Student: I'm studying a designed antibody Fv, a heavy and a light variable domain, against a DUF2442 domain-containing protein from Bacillales. Here are the sequences.
Target: MRITSVIPTRNFKLLLVFDMQEYRIVDIRKFLKDDSGLLAEVRDDLELFLQVTLDDIAGTVCWPNGVDFEPALLYQECMDVDFP
Starting antibody: VH: EVQLVESGPALVKPTQTLTLTCSFSGFSLSSSDVALSWIRQPPGKALEWLALIYSYGGKDYITYSSSLKTRLTISKDTSKSQVVLTMTNMDPVDTATYYCARSPGVSPLSRFGFDLWGRGTLVTVSS VL: QPVLTQPPSASGTPGQRVTISCSGSSSNKEIRVVSWYQQVPGTAPKLLIYGSSNRPSGVPDRFSGSKSATSASLAISGLQSEDEADYYCAAKLRHDSFELVFGGGTKLTVL
How does the starting design sit?

Tutor: First, a caution: everything here, structures and outcomes alike, is computed, and no assay stands behind it. Residues are numbered straight along each chain. In the model, the heavy chain covers one side of the site. Y54, Y56 and Y61 gather around the target's Q51, P64 and N65, while L109 and S110 reach D55 and heavy R111 forms a salt bridge with D56. The light chain takes the acidic side: R32 and K92 pair with the target's D68, H95 lies along D68, F69 and E70, D96 rests on L39, and F98 on G66. One awkward spot is light E30, which sits near the target's E70, negative beside negative.

Student: Take the first mutant: heavy K59T, S110Y and R111K, with light S97T. S110 hydrogen-bonds the target's D55 and lies against I57, R111 pairs with D56, and K59 and S97 make only marginal contacts. Which direction does binding move?

Tutor: Downward, by prediction, so the starting design remains the parent, meaning the best design so far. The model finds no pose for this mutant that it trusts, so the new contacts can't be read. A large tyrosine replacing small S110 may crowd the spot by D55, but four mutations came together and none can be blamed alone.

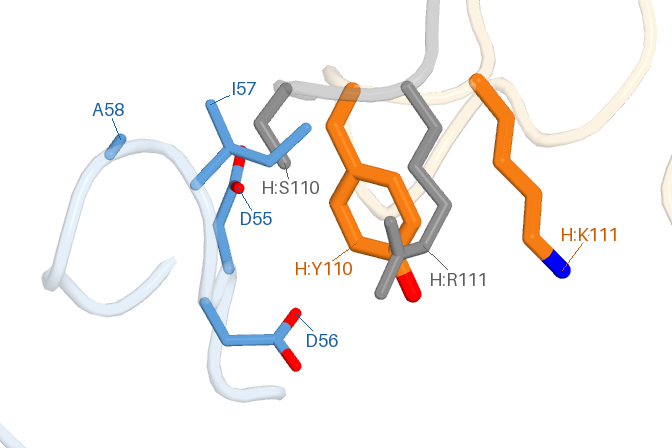
Heavy S110Y and R111K near the target's D55, D56, I57 and A58, with the old side chains gray, the new ones orange and the target's residues blue. Only one of the repeated predictions is pictured each time, with dashes for its possible hydrogen bonds; the discussion ignores those that don't recur across predictions.

Student: Now heavy Y56R alone. Y56 lies against the target's Q51 and P64. Does this mutant show enhanced affinity over the parent?

Tutor: No, diminished, according to the prediction, and the parent stays. Again there is no reliable pose. Arginine gives up the aromatic ring that rested on P64, and that is probably part of the cost.

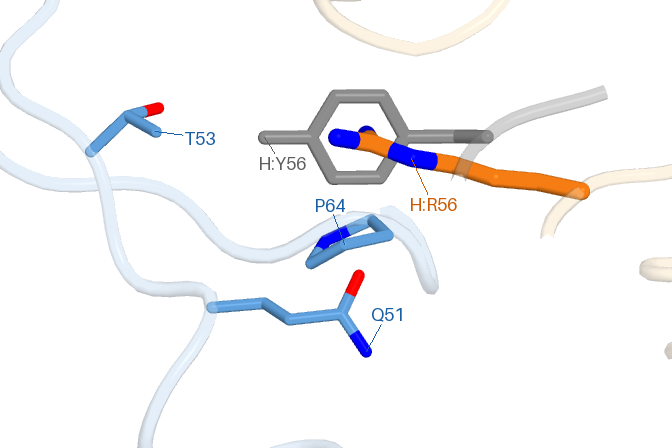
Heavy Y56R beside the target's Q51, T53 and P64.

Student: On the light chain, R32D. R32 lies on the target's D68 and forms a salt bridge with it. For my report I need a short answer: what is the expected effect on binding?

Tutor: Expected to diminish it, and by a wide margin. The parent is unchanged. The mutant's own placement is uncertain, but the likely reason is simple charge: an aspartate now faces D68, with E70 close by, so attraction becomes repulsion.

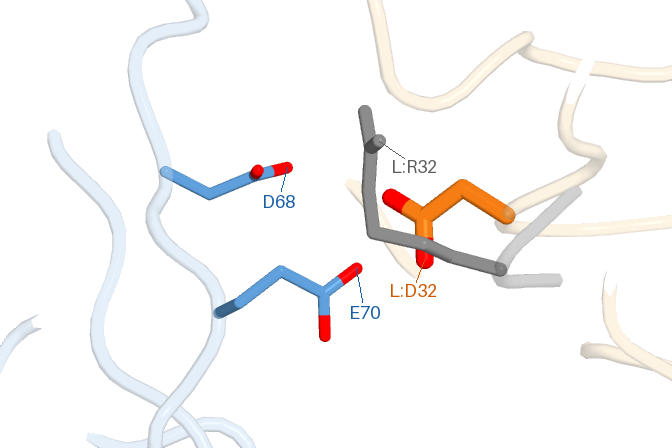
Light R32D, laid onto the earlier design's pose, with the target's D68 and E70.

Student: Next, a double mutant on the heavy chain, Y56N with L109D. Y56 covers Q51 and P64; L109 packs against the target's C62 and D68, and its backbone hydrogen-bonds D55. What is your best estimate: does it strengthen, weaken or preserve binding?

Tutor: It weakens it greatly, by this estimate, and the parent holds. No dependable pose comes out. L109D puts a negative charge close to the target's D55 and D68, a plausible source of trouble, though the pair was never separated.

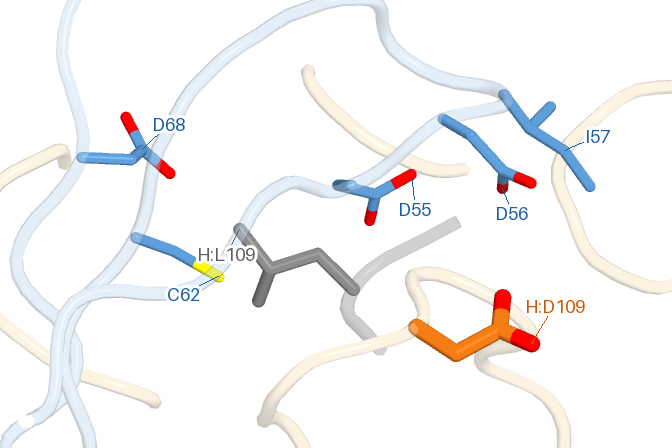
Heavy L109D, laid onto the earlier design's pose, with the target's D55, D56, I57, C62 and D68.

Student: Light D96M with F98W, then. D96 rests on the target's L39 and F98 on G66. Which way does binding go?

Tutor: Downward, in the prediction, and the parent is kept. The model can't place this mutant with confidence. Tryptophan is bulkier than phenylalanine and may not fit well by G66, but D96M could equally be responsible.

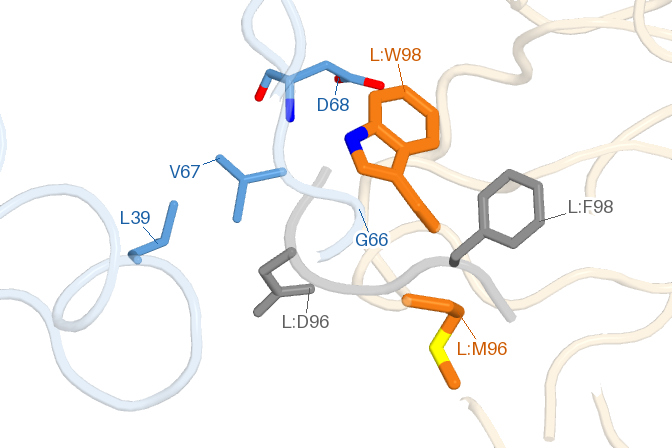
Light F98W and D96M, laid onto the earlier design's pose, with the target's L39, G66, V67 and D68.

Student: Here is a mutant with four mutations: heavy G57Q, S107T and R111S, plus light D96L. R111 holds the salt bridge to the target's D56, D96 touches L39, G57 just grazes Q51, and S107 is at the edge of T53 and C62. Is its affinity enhanced over the parent's?

Tutor: No, the predicted affinity is far lower, and the parent stands. The pose is too uncertain to interpret. Serine at 111 has no charge to offer D56, which may contribute, but the four can't be told apart.

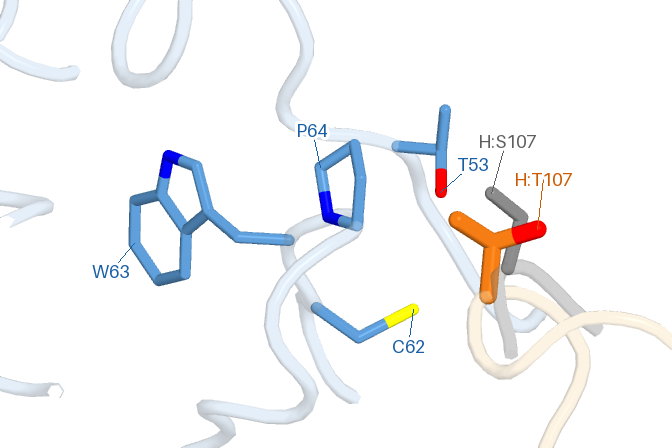
Heavy S107T near the target's T53, C62, W63 and P64.

Student: Back to light R32, this time as R32Q. The arginine is still on the target's D68. What effect is expected?

Tutor: It is expected to diminish binding, though less severely than R32D. The parent carries on. No trustworthy pose emerges here either. Glutamine is polar but neutral, so it can't form the salt bridge. Read together, the two mutants suggest that losing the positive charge costs something and reversing it costs more.

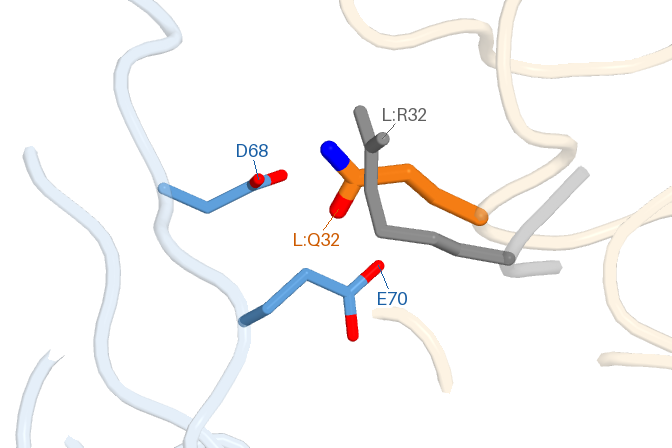
Light R32Q, laid onto the earlier design's pose, with the target's D68 and E70.

Student: Light H95Y with D96F. H95 hydrogen-bonds the target's D68 through both backbone and side chain, and packs on D68, F69 and E70; D96 is on L39. Strengthened, weakened or preserved?

Tutor: Weakened, by this estimate, and heavily. The parent remains. The interface isn't resolved well enough to list contacts. Two bulky aromatic side chains in a row may be hard to accommodate, but which of them matters more is unknown.

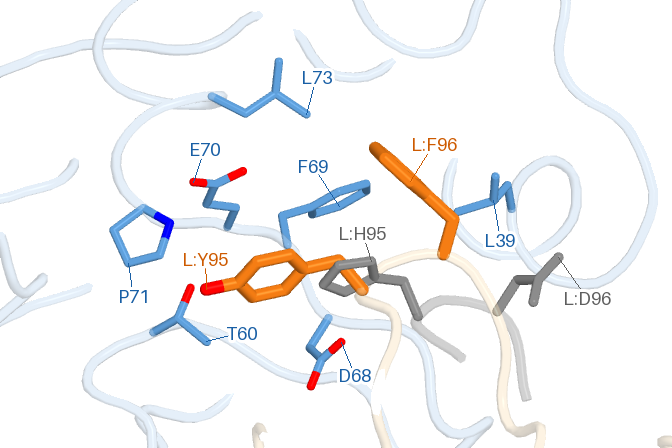
Light H95Y and D96F near the target's L39, T60, D68, F69, E70, P71 and L73.

Student: Now heavy G57D, P104F and V106P with light H95R. G57 only grazes the target's Q51, P104 has no lasting contact, V106 is at the fringe of W63 and P64, and H95 is as you just heard. Which direction?

Tutor: Upward, by prediction, and this mutant becomes the new parent, carrying all four mutations. Its pose is confident. Heavy D57 hydrogen-bonds Q51, and P106 packs on I57. Light R95 keeps the backbone hydrogen bond with D68, lies on F69 and forms a salt bridge with D35. Nearby, heavy S107 now hydrogen-bonds D55, and L109 reaches A58. A positive arginine suits this acidic area, though the gain belongs to the group; F104 still touches nothing steadily.

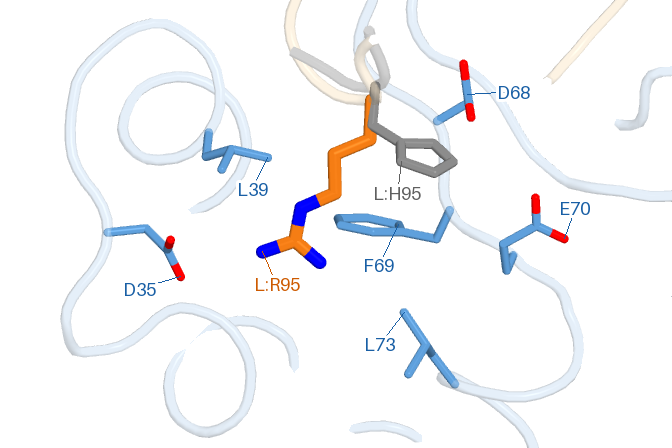
Light H95R with the target's D35, L39, D68, F69, E70 and L73.

Student: From that parent: heavy Y61H, S107G and S110Y, with light V33L. Y61 packs on the target's P64 and N65, S107 and S110 both hydrogen-bond D55, and V33 lies on A58. Does this mutant have enhanced affinity?

Tutor: No, it is predicted to be much diminished, and the parent is retained. Its pose is unreliable. Glycine has no side chain with which to hold D55 as S107 does, a likely loss, but it is one change among four.

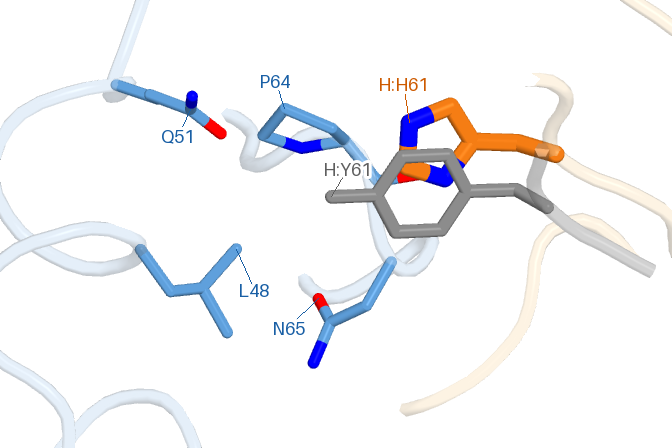
Heavy Y61H with the target's L48, Q51, P64 and N65.

Student: Light R94S with F98Y. R94 only skirts the target's D68, while F98 now packs on P64, N65 and G66. What is the expected effect?

Tutor: Expected to diminish binding; the parent is not replaced. This time the pose is readable. S94 still only skirts D68, while Y98 keeps G66 but no longer packs on P64 or N65. The added hydroxyl may sit poorly where a purely nonpolar ring was, though R94S also removes a positive charge near D68.

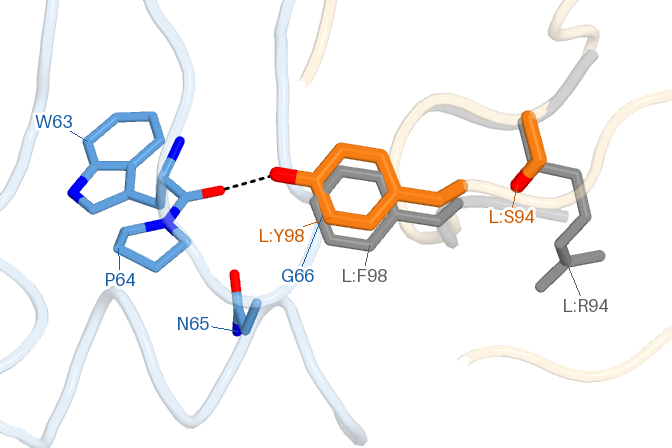
Light F98Y and R94S with the target's W63, P64, N65 and G66.

Student: Heavy Y61Q by itself. Y61 still covers the target's P64 and N65. What is your best estimate?

Tutor: It weakens binding, by this estimate, and by a lot. The parent stays put. No pose is convincing, but the mutation stands alone, so the effect belongs to position 61. Glutamine has no aromatic ring to lay over P64, which probably explains much of the loss.

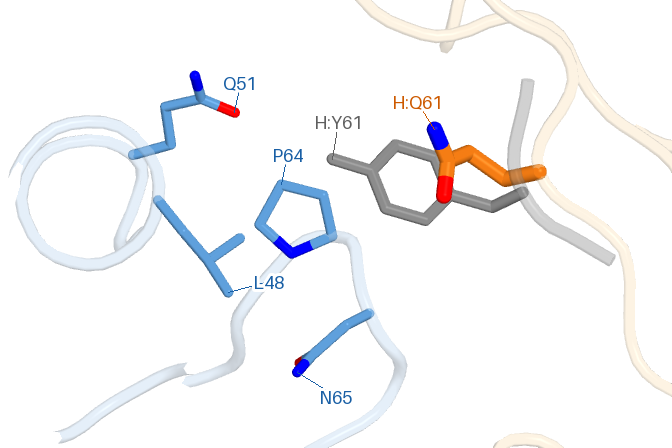
Heavy Y61Q with the target's L48, Q51, P64 and N65.

Student: Light F98L, also alone. F98 is on P64, N65 and G66. Which direction does binding move?

Tutor: Upward, in the prediction, and F98L joins the parent. L98 packs on N65 and G66 but leaves P64, which heavy Y54 now covers. Light K92 packs on G66, while R95 loses its salt bridge with D35. A smaller, fully nonpolar side chain may simply fit this loop better.

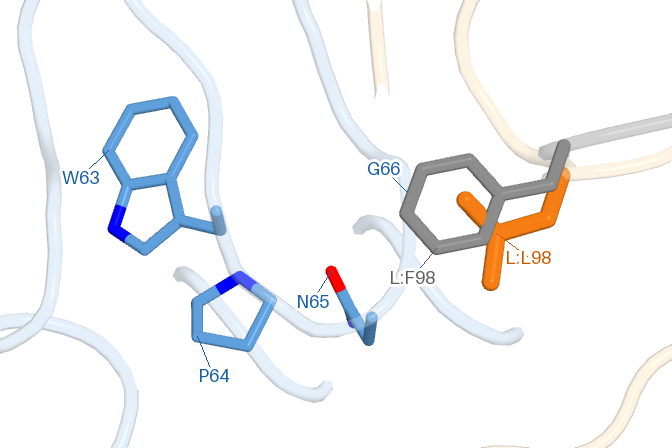
Light F98L with the target's W63, P64, N65 and G66.

Student: Heavy Y56F with light D96N. Y56 lies on the target's Q51 and P64, D96 on L39. Is affinity enhanced over the new parent?

Tutor: No, diminished, the prediction says, so the parent is unchanged. Yet F56 and N96 keep the same packing partners, and heavy S107 and P108 even gain contact with C62. The contacts don't explain this result.

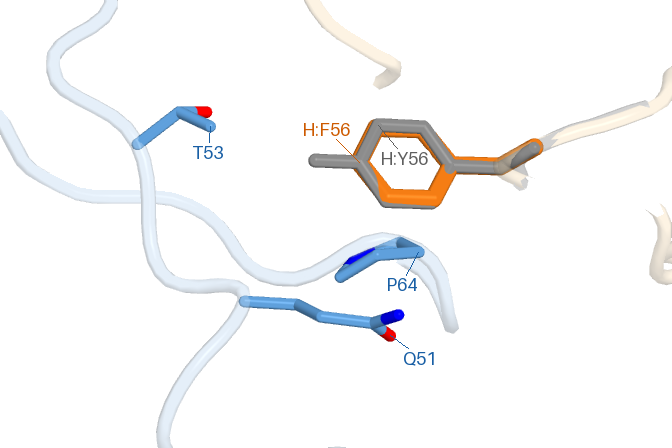
Heavy Y56F with the target's Q51, T53 and P64.

Student: Heavy S55Y with F112A. Neither S55 nor F112 has a steady contact with the target. What should I expect?

Tutor: Expect enhanced binding, by prediction; both mutations enter the parent. Y55 and A112 still don't touch the target. Around them, P106 gains D55, S107 and P108 gain C62, and S110 loses its backbone hydrogen bond to D55. Any benefit must be indirect, and the contacts don't show how it arises.

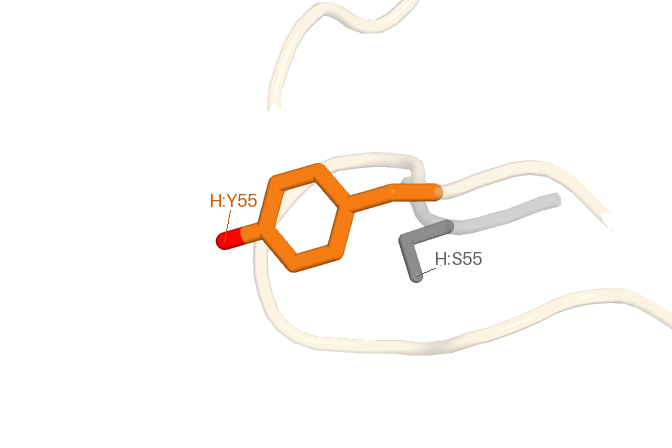
Heavy S55Y, with no target residue close enough to be drawn.

Student: So where does that leave the design?

Tutor: With that last mutant as the overall best, predicted to bind far better than the start. It carries heavy S55Y, G57D, P104F, V106P and F112A, and light H95R and F98L.
Final antibody: VH: EVQLVESGPALVKPTQTLTLTCSFSGFSLSSSDVALSWIRQPPGKALEWLALIYYYDGKDYITYSSSLKTRLTISKDTSKSQVVLTMTNMDPVDTATYYCARSFGPSPLSRAGFDLWGRGTLVTVSS VL: QPVLTQPPSASGTPGQRVTISCSGSSSNKEIRVVSWYQQVPGTAPKLLIYGSSNRPSGVPDRFSGSKSATSASLAISGLQSEDEADYYCAAKLRRDSLELVFGGGTKLTVL

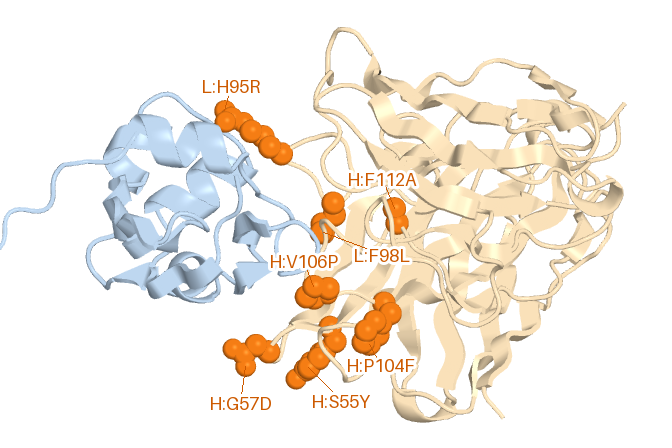
The whole final complex, target pale blue and binder pale orange, with the side chains that differ from the start as orange spheres.

Student: What does this target want from a binder, then?

Tutor: On the light chain, the predictions favor positive charge facing the target's D68 and E70. R32 is the clearest case, since neutral and negative replacements each fail alone. K92 also pairs with D68, though it was never varied. Arginine at 95 fits the pattern, but it arrived in a group. At 98, compact, nonpolar leucine does best; tryptophan and tyrosine both lost, each with a companion mutation.

On the heavy chain, keep tyrosine at 61 and 56, over P64 and its neighbors: Y61Q and Y56R each fail alone. Near D55, the final design uses small serines at 107 and 110, and L109 packs on A58, C62 and D68. Replacements at all three lost, but only in combinations, so hold that advice loosely. The same goes for light D96 on L39: four substitutes lost, never alone.

What to avoid, above all, is new negative charge facing D68 and E70. Light E30 still sits near E70 in the final design, and no mutant here tests a change to it.